The target was the formate dehydrogenase accessory sulfurtransferase FdhD from Bacillota.

Target sequence: MSCNQTSSCHEYPCLLYRNGRTEASSAMLSDEVEWDLWLNGRCVRHMTSSPHELDVLAVGYCLQQGLIEDGQAIRAFYETRGVSVAVVGVKQALASSRKAMTVTAERLCSYGTLLDELSAAHHVTHGVHEGALVQDGVVLAYAEDVSRYNVLDRLAGEIYLRNIDTSQAVLVFSGRVPQQVAEKASSLGVSCIASRAMATSAGIEAAERLGLTLVCALRSDSFRLFTHEERIIKSYDKDLCSL

Starting minibinder, 70 residues: MSREEREERLEEKLSRAAFRVEYQLRREKRREAAKRIKEGEGVEVKKTPEFKRKFERLYNEAAREIRRRA

All structures, and all verdicts on whether a change helped, hurt or left binding alone, were computed rather than measured.

## Round 1: Position 27

The change R27→M replaced an arginine in the binder's first helix that hydrogen-bonded to target S8 and H52, lay against H52 and E53, and formed a salt bridge with E144. The variant scored below the starting design, which remained the running best. The model could not place it reliably on the target. Methionine is long but lacks arginine's charge and hydrogen-bond donors, so it probably could not sustain this polar network.

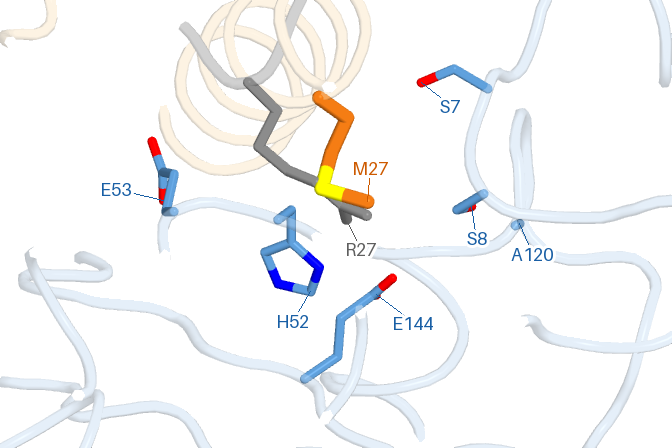
R27→M, with the old side chain in gray, the new one in orange, and target residues including S8, H52, E53 and E144 in blue. The close-ups each come from a single predicted structure, whose polar contacts are dashed; only those that persist from model to model count as bonds in the text.

## Round 2: Positions 23, 42 and 43

Y23→M + G42→S + V43→F altered the helix and the loop after it. Binder Y23 had rested on target Y142 and V43 on target L161, while G42 only grazed target A76. By the model, the variant was less likely to bind than the running best. No dependable bound arrangement emerged, and the loss could not be assigned to any one change.

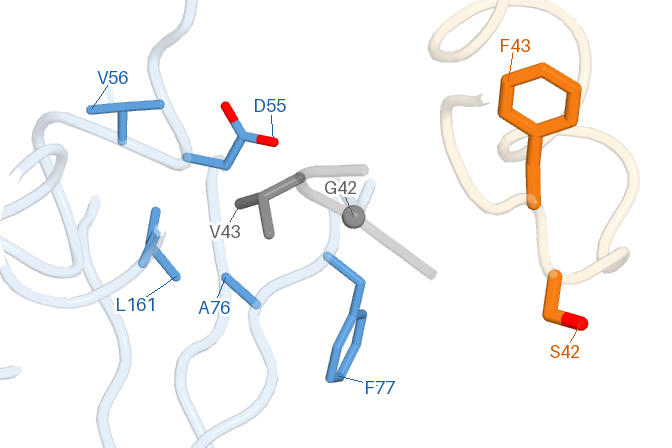
V43→F + G42→S near target D55, V56, A76, F77 and L161, with the variant overlaid on the earlier design's pose.

## Round 3: Position 16

R16→K exchanged one positive side chain for another, at a helix position where arginine lay against target L114 and paired with E117. It scored below the running best, and its placement was too uncertain to assign contacts. Charge alone was apparently insufficient: arginine's longer reach and broad guanidinium group may have suited this site better.

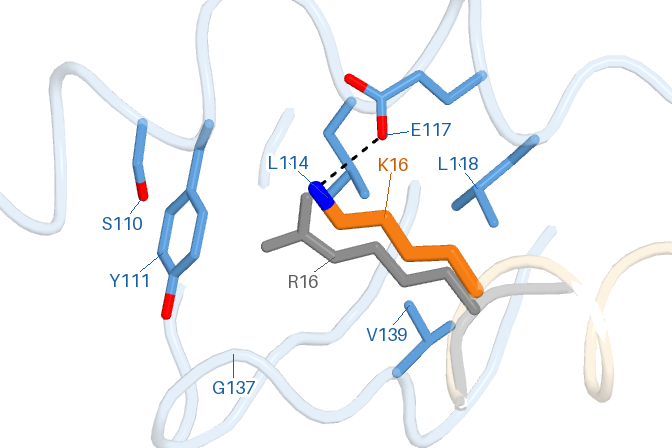
R16→K beside target S110, Y111, L114 and E117.

## Round 4: Positions 23, 34 and 37

In Y23→M + A34→E + I37→F, the outgoing tyrosine had contacted target Y142, the alanine had sat against target Y78, and the loop isoleucine had brushed that same ring. The combination scored below the running best and could not be positioned with confidence. It shared Y23→M with round 2, which cast suspicion on that change, although neither round isolated it.

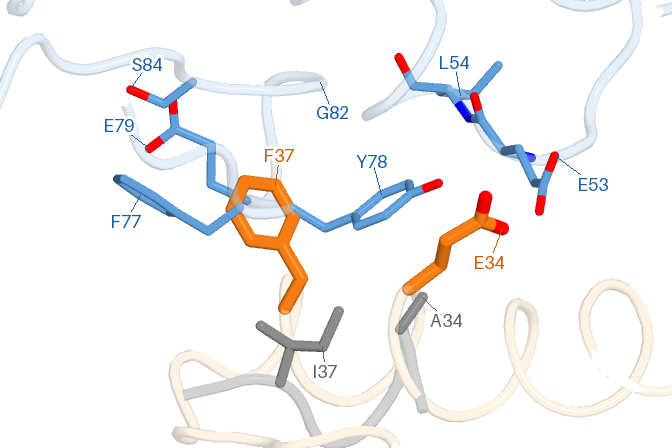
I37→F + A34→E near target E53, L54 and Y78, with the variant superimposed on the earlier design's pose.

## Round 5: Position 42

G42→E added an acidic side chain in the binder's loop, where glycine had made only faint contact with target A76. The variant scored above the starting design and became the running best. The glutamate lay against target R75 and F77 and formed a salt bridge with R75. The gain probably came from reaching a complementary charge and covering surface that glycine could not.

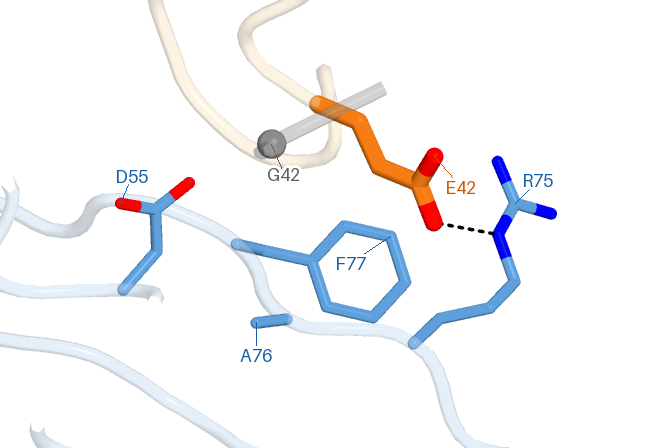
G42→E with target D55, R75, A76 and F77.

## Round 6: Position 39

The next change, E39→P, replaced a loop glutamate that scarcely met target Y78. The model rated this variant more likely to bind, and it was carried forward. The proline itself only skimmed target Y78, E79 and T80, but binder E41 gained a backbone-to-backbone hydrogen bond with target Y78, and binder R31 settled against target T6. Proline restricts the backbone, so it may have held the loop in a shape suited to pairing with the target's strand.

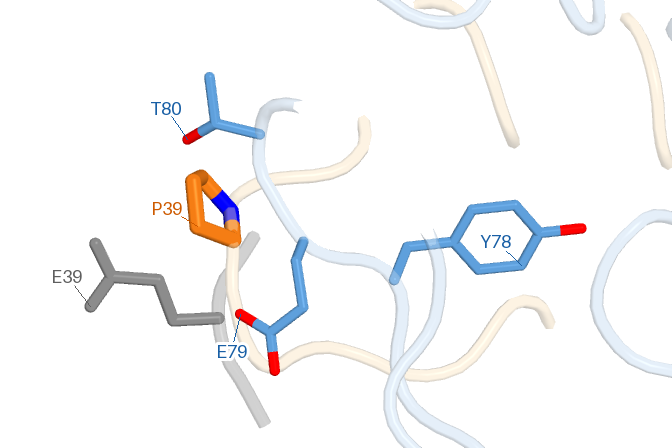
E39→P alongside target Y78, E79 and T80.

## Round 7: Position 38

K38→I put a branched hydrophobic residue in place of a loop lysine at the fringe of target Y78. It scored about level with the running best and was not kept. Isoleucine made the same marginal contact, suggesting that neither side chain contributed much to the interface.

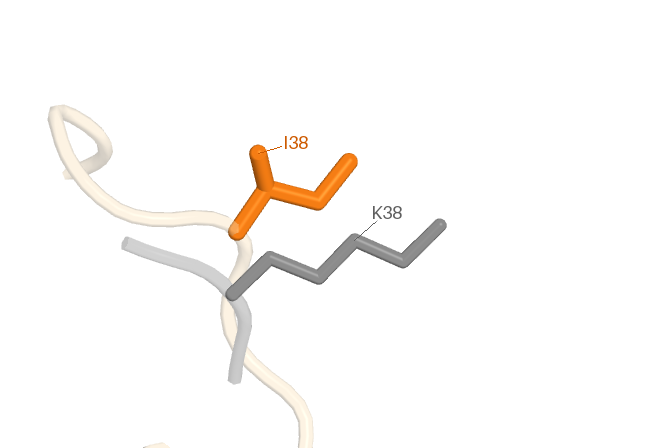
K38→I, with no target residue near enough to be drawn.

## Round 8: Position 23

Y23→L changed only the binder tyrosine that rested on target Y142. The result was less likely to bind than the running best, by the model. Leucine still met Y142, while binder R27 traded its packing against target H52 for packing against E144. A broad aromatic ring probably fitted here better than an aliphatic chain, a reading also consistent with both methionine variants.

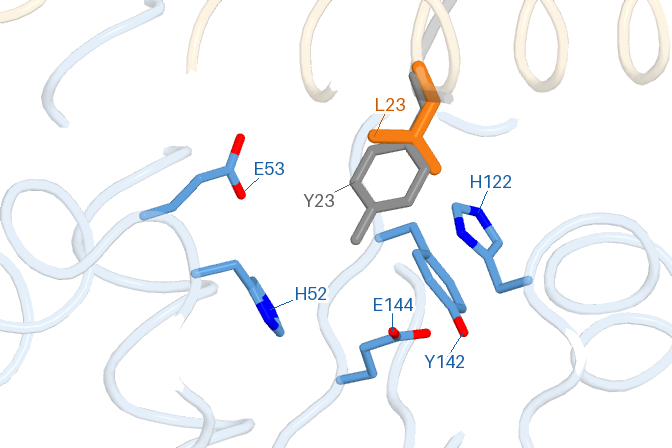
Y23→L among target H52, E53, Y142 and E144.

## Round 9: Positions 20, 31 and 34

R20→E + R31→H + A34→I fell entirely within the first helix. Binder R20 had hydrogen-bonded to the backbone of target E117 and leaned on L118 and A120. Binder R31 had touched target T6, and A34 by now had no steady partner.

The variant scored far below the running best. E20 contacted target L118 and A121 but lacked the hydrogen bond, H31 hardly reached target S7, and I34 met target Y78. The charge reversal near acidic E117 was a plausible cause, though it was not tested alone.

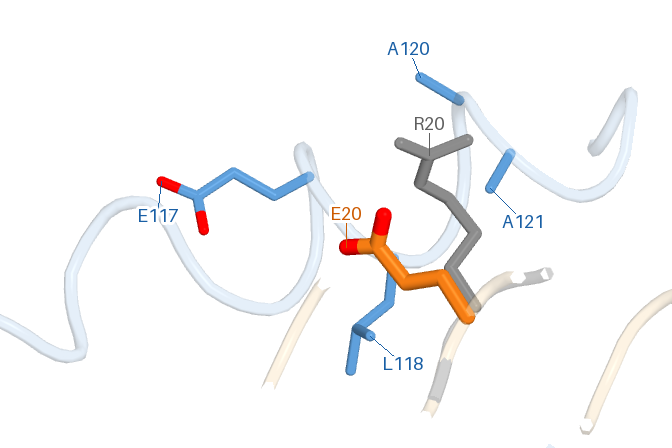
R20→E next to target E117, L118, A120 and A121.

## Round 10: Position 39

P39→T replaced the loop proline, which lightly touched target Y78, E79 and T80. This design scored below the running best. Threonine packed against E79 and hydrogen-bonded to T80, while binder R31 lost its contact with target T6. The added direct contacts apparently counted for less than proline's influence on loop shape.

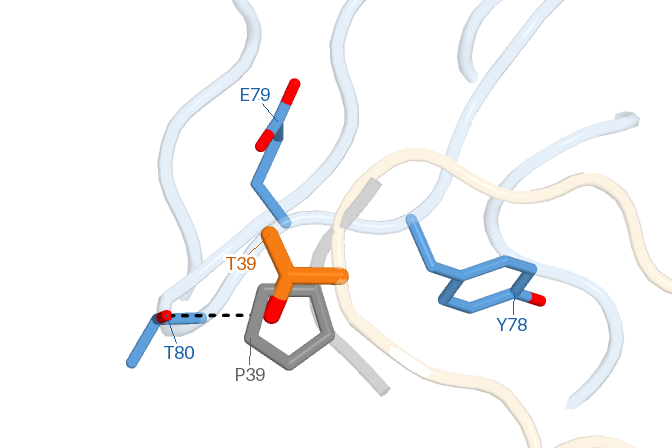
P39→T beside target Y78, E79 and T80.

## Round 11: Position 39

P39→L substituted leucine for the same proline at the edge of target Y78, E79 and T80. The model judged it less likely to bind than the running best. Leucine instead grazed target D55, A76 and F77. Binder E41 lost its backbone bond to target Y78, E42 came away from target F77, and R31 from target T6. These losses again suggested that proline organized the surrounding chain.

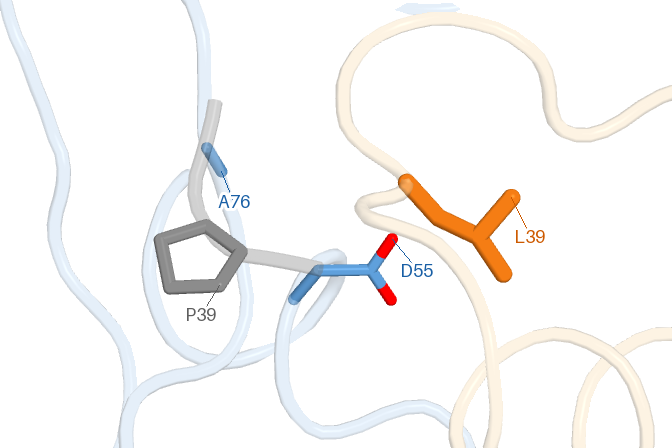
P39→L near target D55 and A76, with the old binder overlaid on the new pose.

## Round 12: Positions 12, 30 and 35

Before E12→W + R30→K + K35→R, binder E12 formed a salt bridge with target R107, R30 bridged to target E53 and D55, and K35 just reached target T6. The variant was about as likely to bind as the running best, by the model, and was set aside.

W12 lay against R107, K30 retained the salt bridges, and R35 had no lasting contact. Binder R31 moved from target T6 to S7, while P39 and V43 gained packing against target E79 and D55, respectively. Lysine seemed adequate at position 30, although gains and losses could have cancelled.

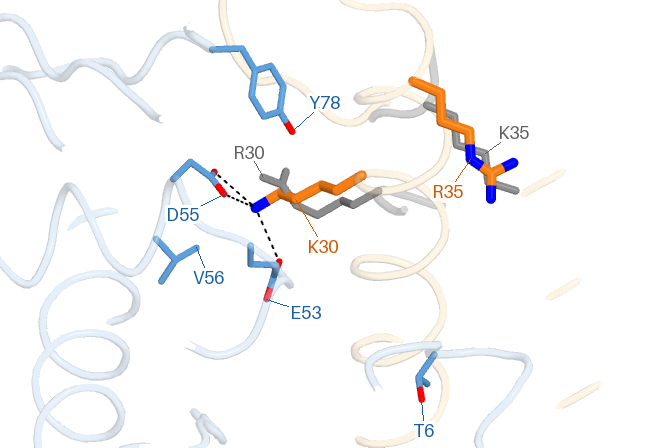
R30→K + K35→R with target T6, E53, D55 and Y78.

## Round 13: Positions 20, 30 and 31

R20→H + R30→P + R31→P replaced three helix arginines. R20 had engaged the backbone of target E117 along with L118 and A120, R30 had paired with target E53 and D55, and R31 had rested on target T6. The design scored far below the running best.

The binder shifted on the target. H20 hydrogen-bonded to the backbone of target L118 and S119, P30 had no stable partner, and P31 met target Y78. Binder Y23 gained contacts, but G40 and E41 lost their backbone bonds to Y78. Adjacent prolines probably distorted the helix, an effect that could not be separated from the loss of the arginines.

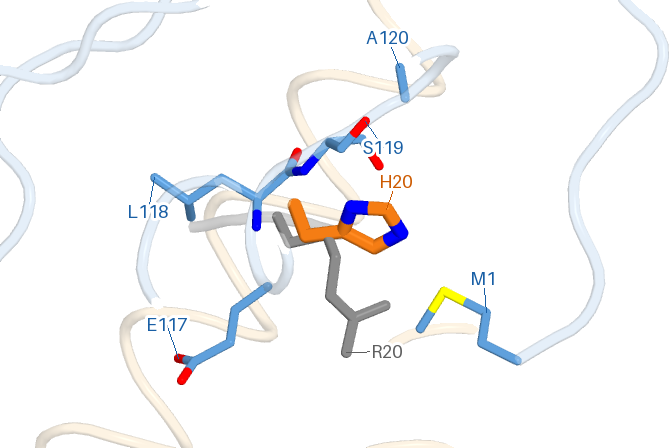
R20→H near target E117, L118, S119 and A120.

## Round 14: Positions 31, 34 and 41

R31→T + A34→Q + E41→G spanned helix and loop. Binder R31 had contacted target T6, A34 had lacked a consistent partner, and E41 had bonded through its backbone to target Y78. The variant scored above the running best and replaced it.

Q34 hydrogen-bonded to the backbone of target P51 and E53, and to Y78, while nestling against L54 and Y78. T31 only brushed target S7 and H52, G41 kept the backbone bond, and binder R27 gained packing against target E144. Glutamine's amide, both donor and acceptor, offered a likely explanation, but the credit belonged to the changes jointly.

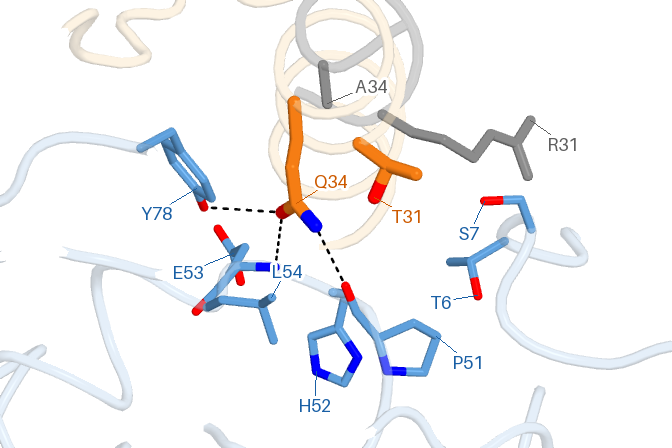
A34→Q + R31→T among target S7, P51, H52, E53, L54 and Y78.

## Round 15: Position 12

E12→D shortened the acidic side chain that paired with target R107. It scored roughly even with the running best and was not adopted. Aspartate preserved the salt bridge, and binder R16 gained a hydrogen bond to the backbone of target S110. The flexible R107 could presumably accommodate either length.

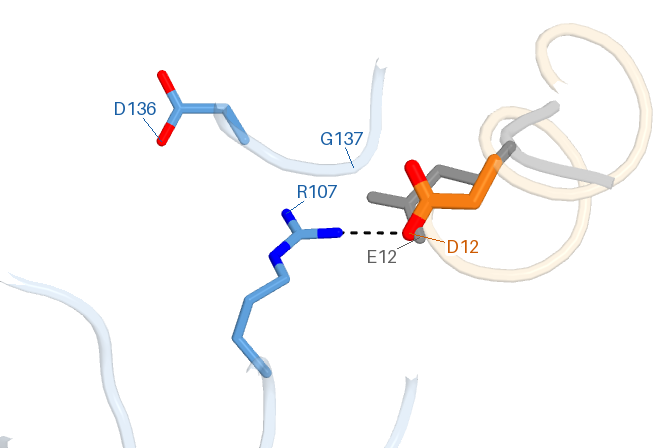
E12→D with target R107, D136 and G137.

## Round 16: Position 43

V43→L enlarged a loop residue that by this stage rested on target Y78. By the model, binding was about equally likely, so the running best stood. Leucine met the same ring, and its extra carbon appeared to add little.

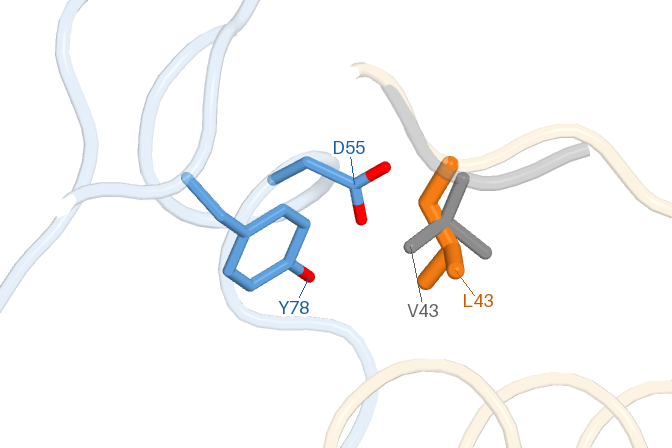
V43→L beside target D55 and Y78.

## What the predictions favored

The best design overall came from round 14. It carried R31→T + A34→Q + E39→P + E41→G + G42→E, scored far above the start, and had a confidently predicted interface.

Final sequence: MSREEREERLEEKLSRAAFRVEYQLRREKRTEAQKRIKPGGEVEVKKTPEFKRKFERLYNEAAREIRRRA

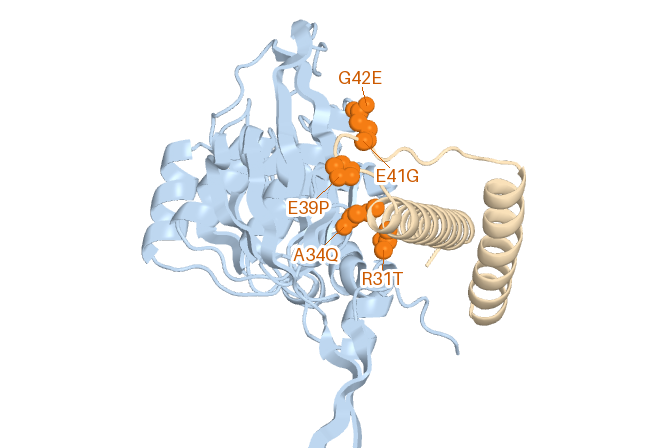
The whole final complex, with the target in pale blue, the binder in pale orange, and side chains that differ from the start as orange spheres.

The predictions favored a binder helix with arginines at 16, 20 and 27, facing target E117, L118, H52 and E144, and an aromatic residue at 23 against target Y142. Single changes supported the choices at 16, 23 and 27. Positive residues at 26 and 30 met the target's acidic patch around E53, F19 covered target V139 through Y142, and acids at 8 and 12 paired with target R107, although positions 8, 19 and 26 were never varied. Glutamine at 34 was favored as part of a combination.

In the binder's loop, the model preferred proline at 39, backbone pairing of 40 and 41 with target Y78, glutamate at 42 opposite target R75, and either valine or leucine at 43. Positions 12 and 38 tolerated the substitutions tried. The predictions argued against trading R16 for lysine, removing the polar group of R27 or the ring of Y23, and replacing P39, even with a residue that touched the target more. With less certainty, because the changes came in groups, they also disfavored an acid at 20 and prolines within the helix.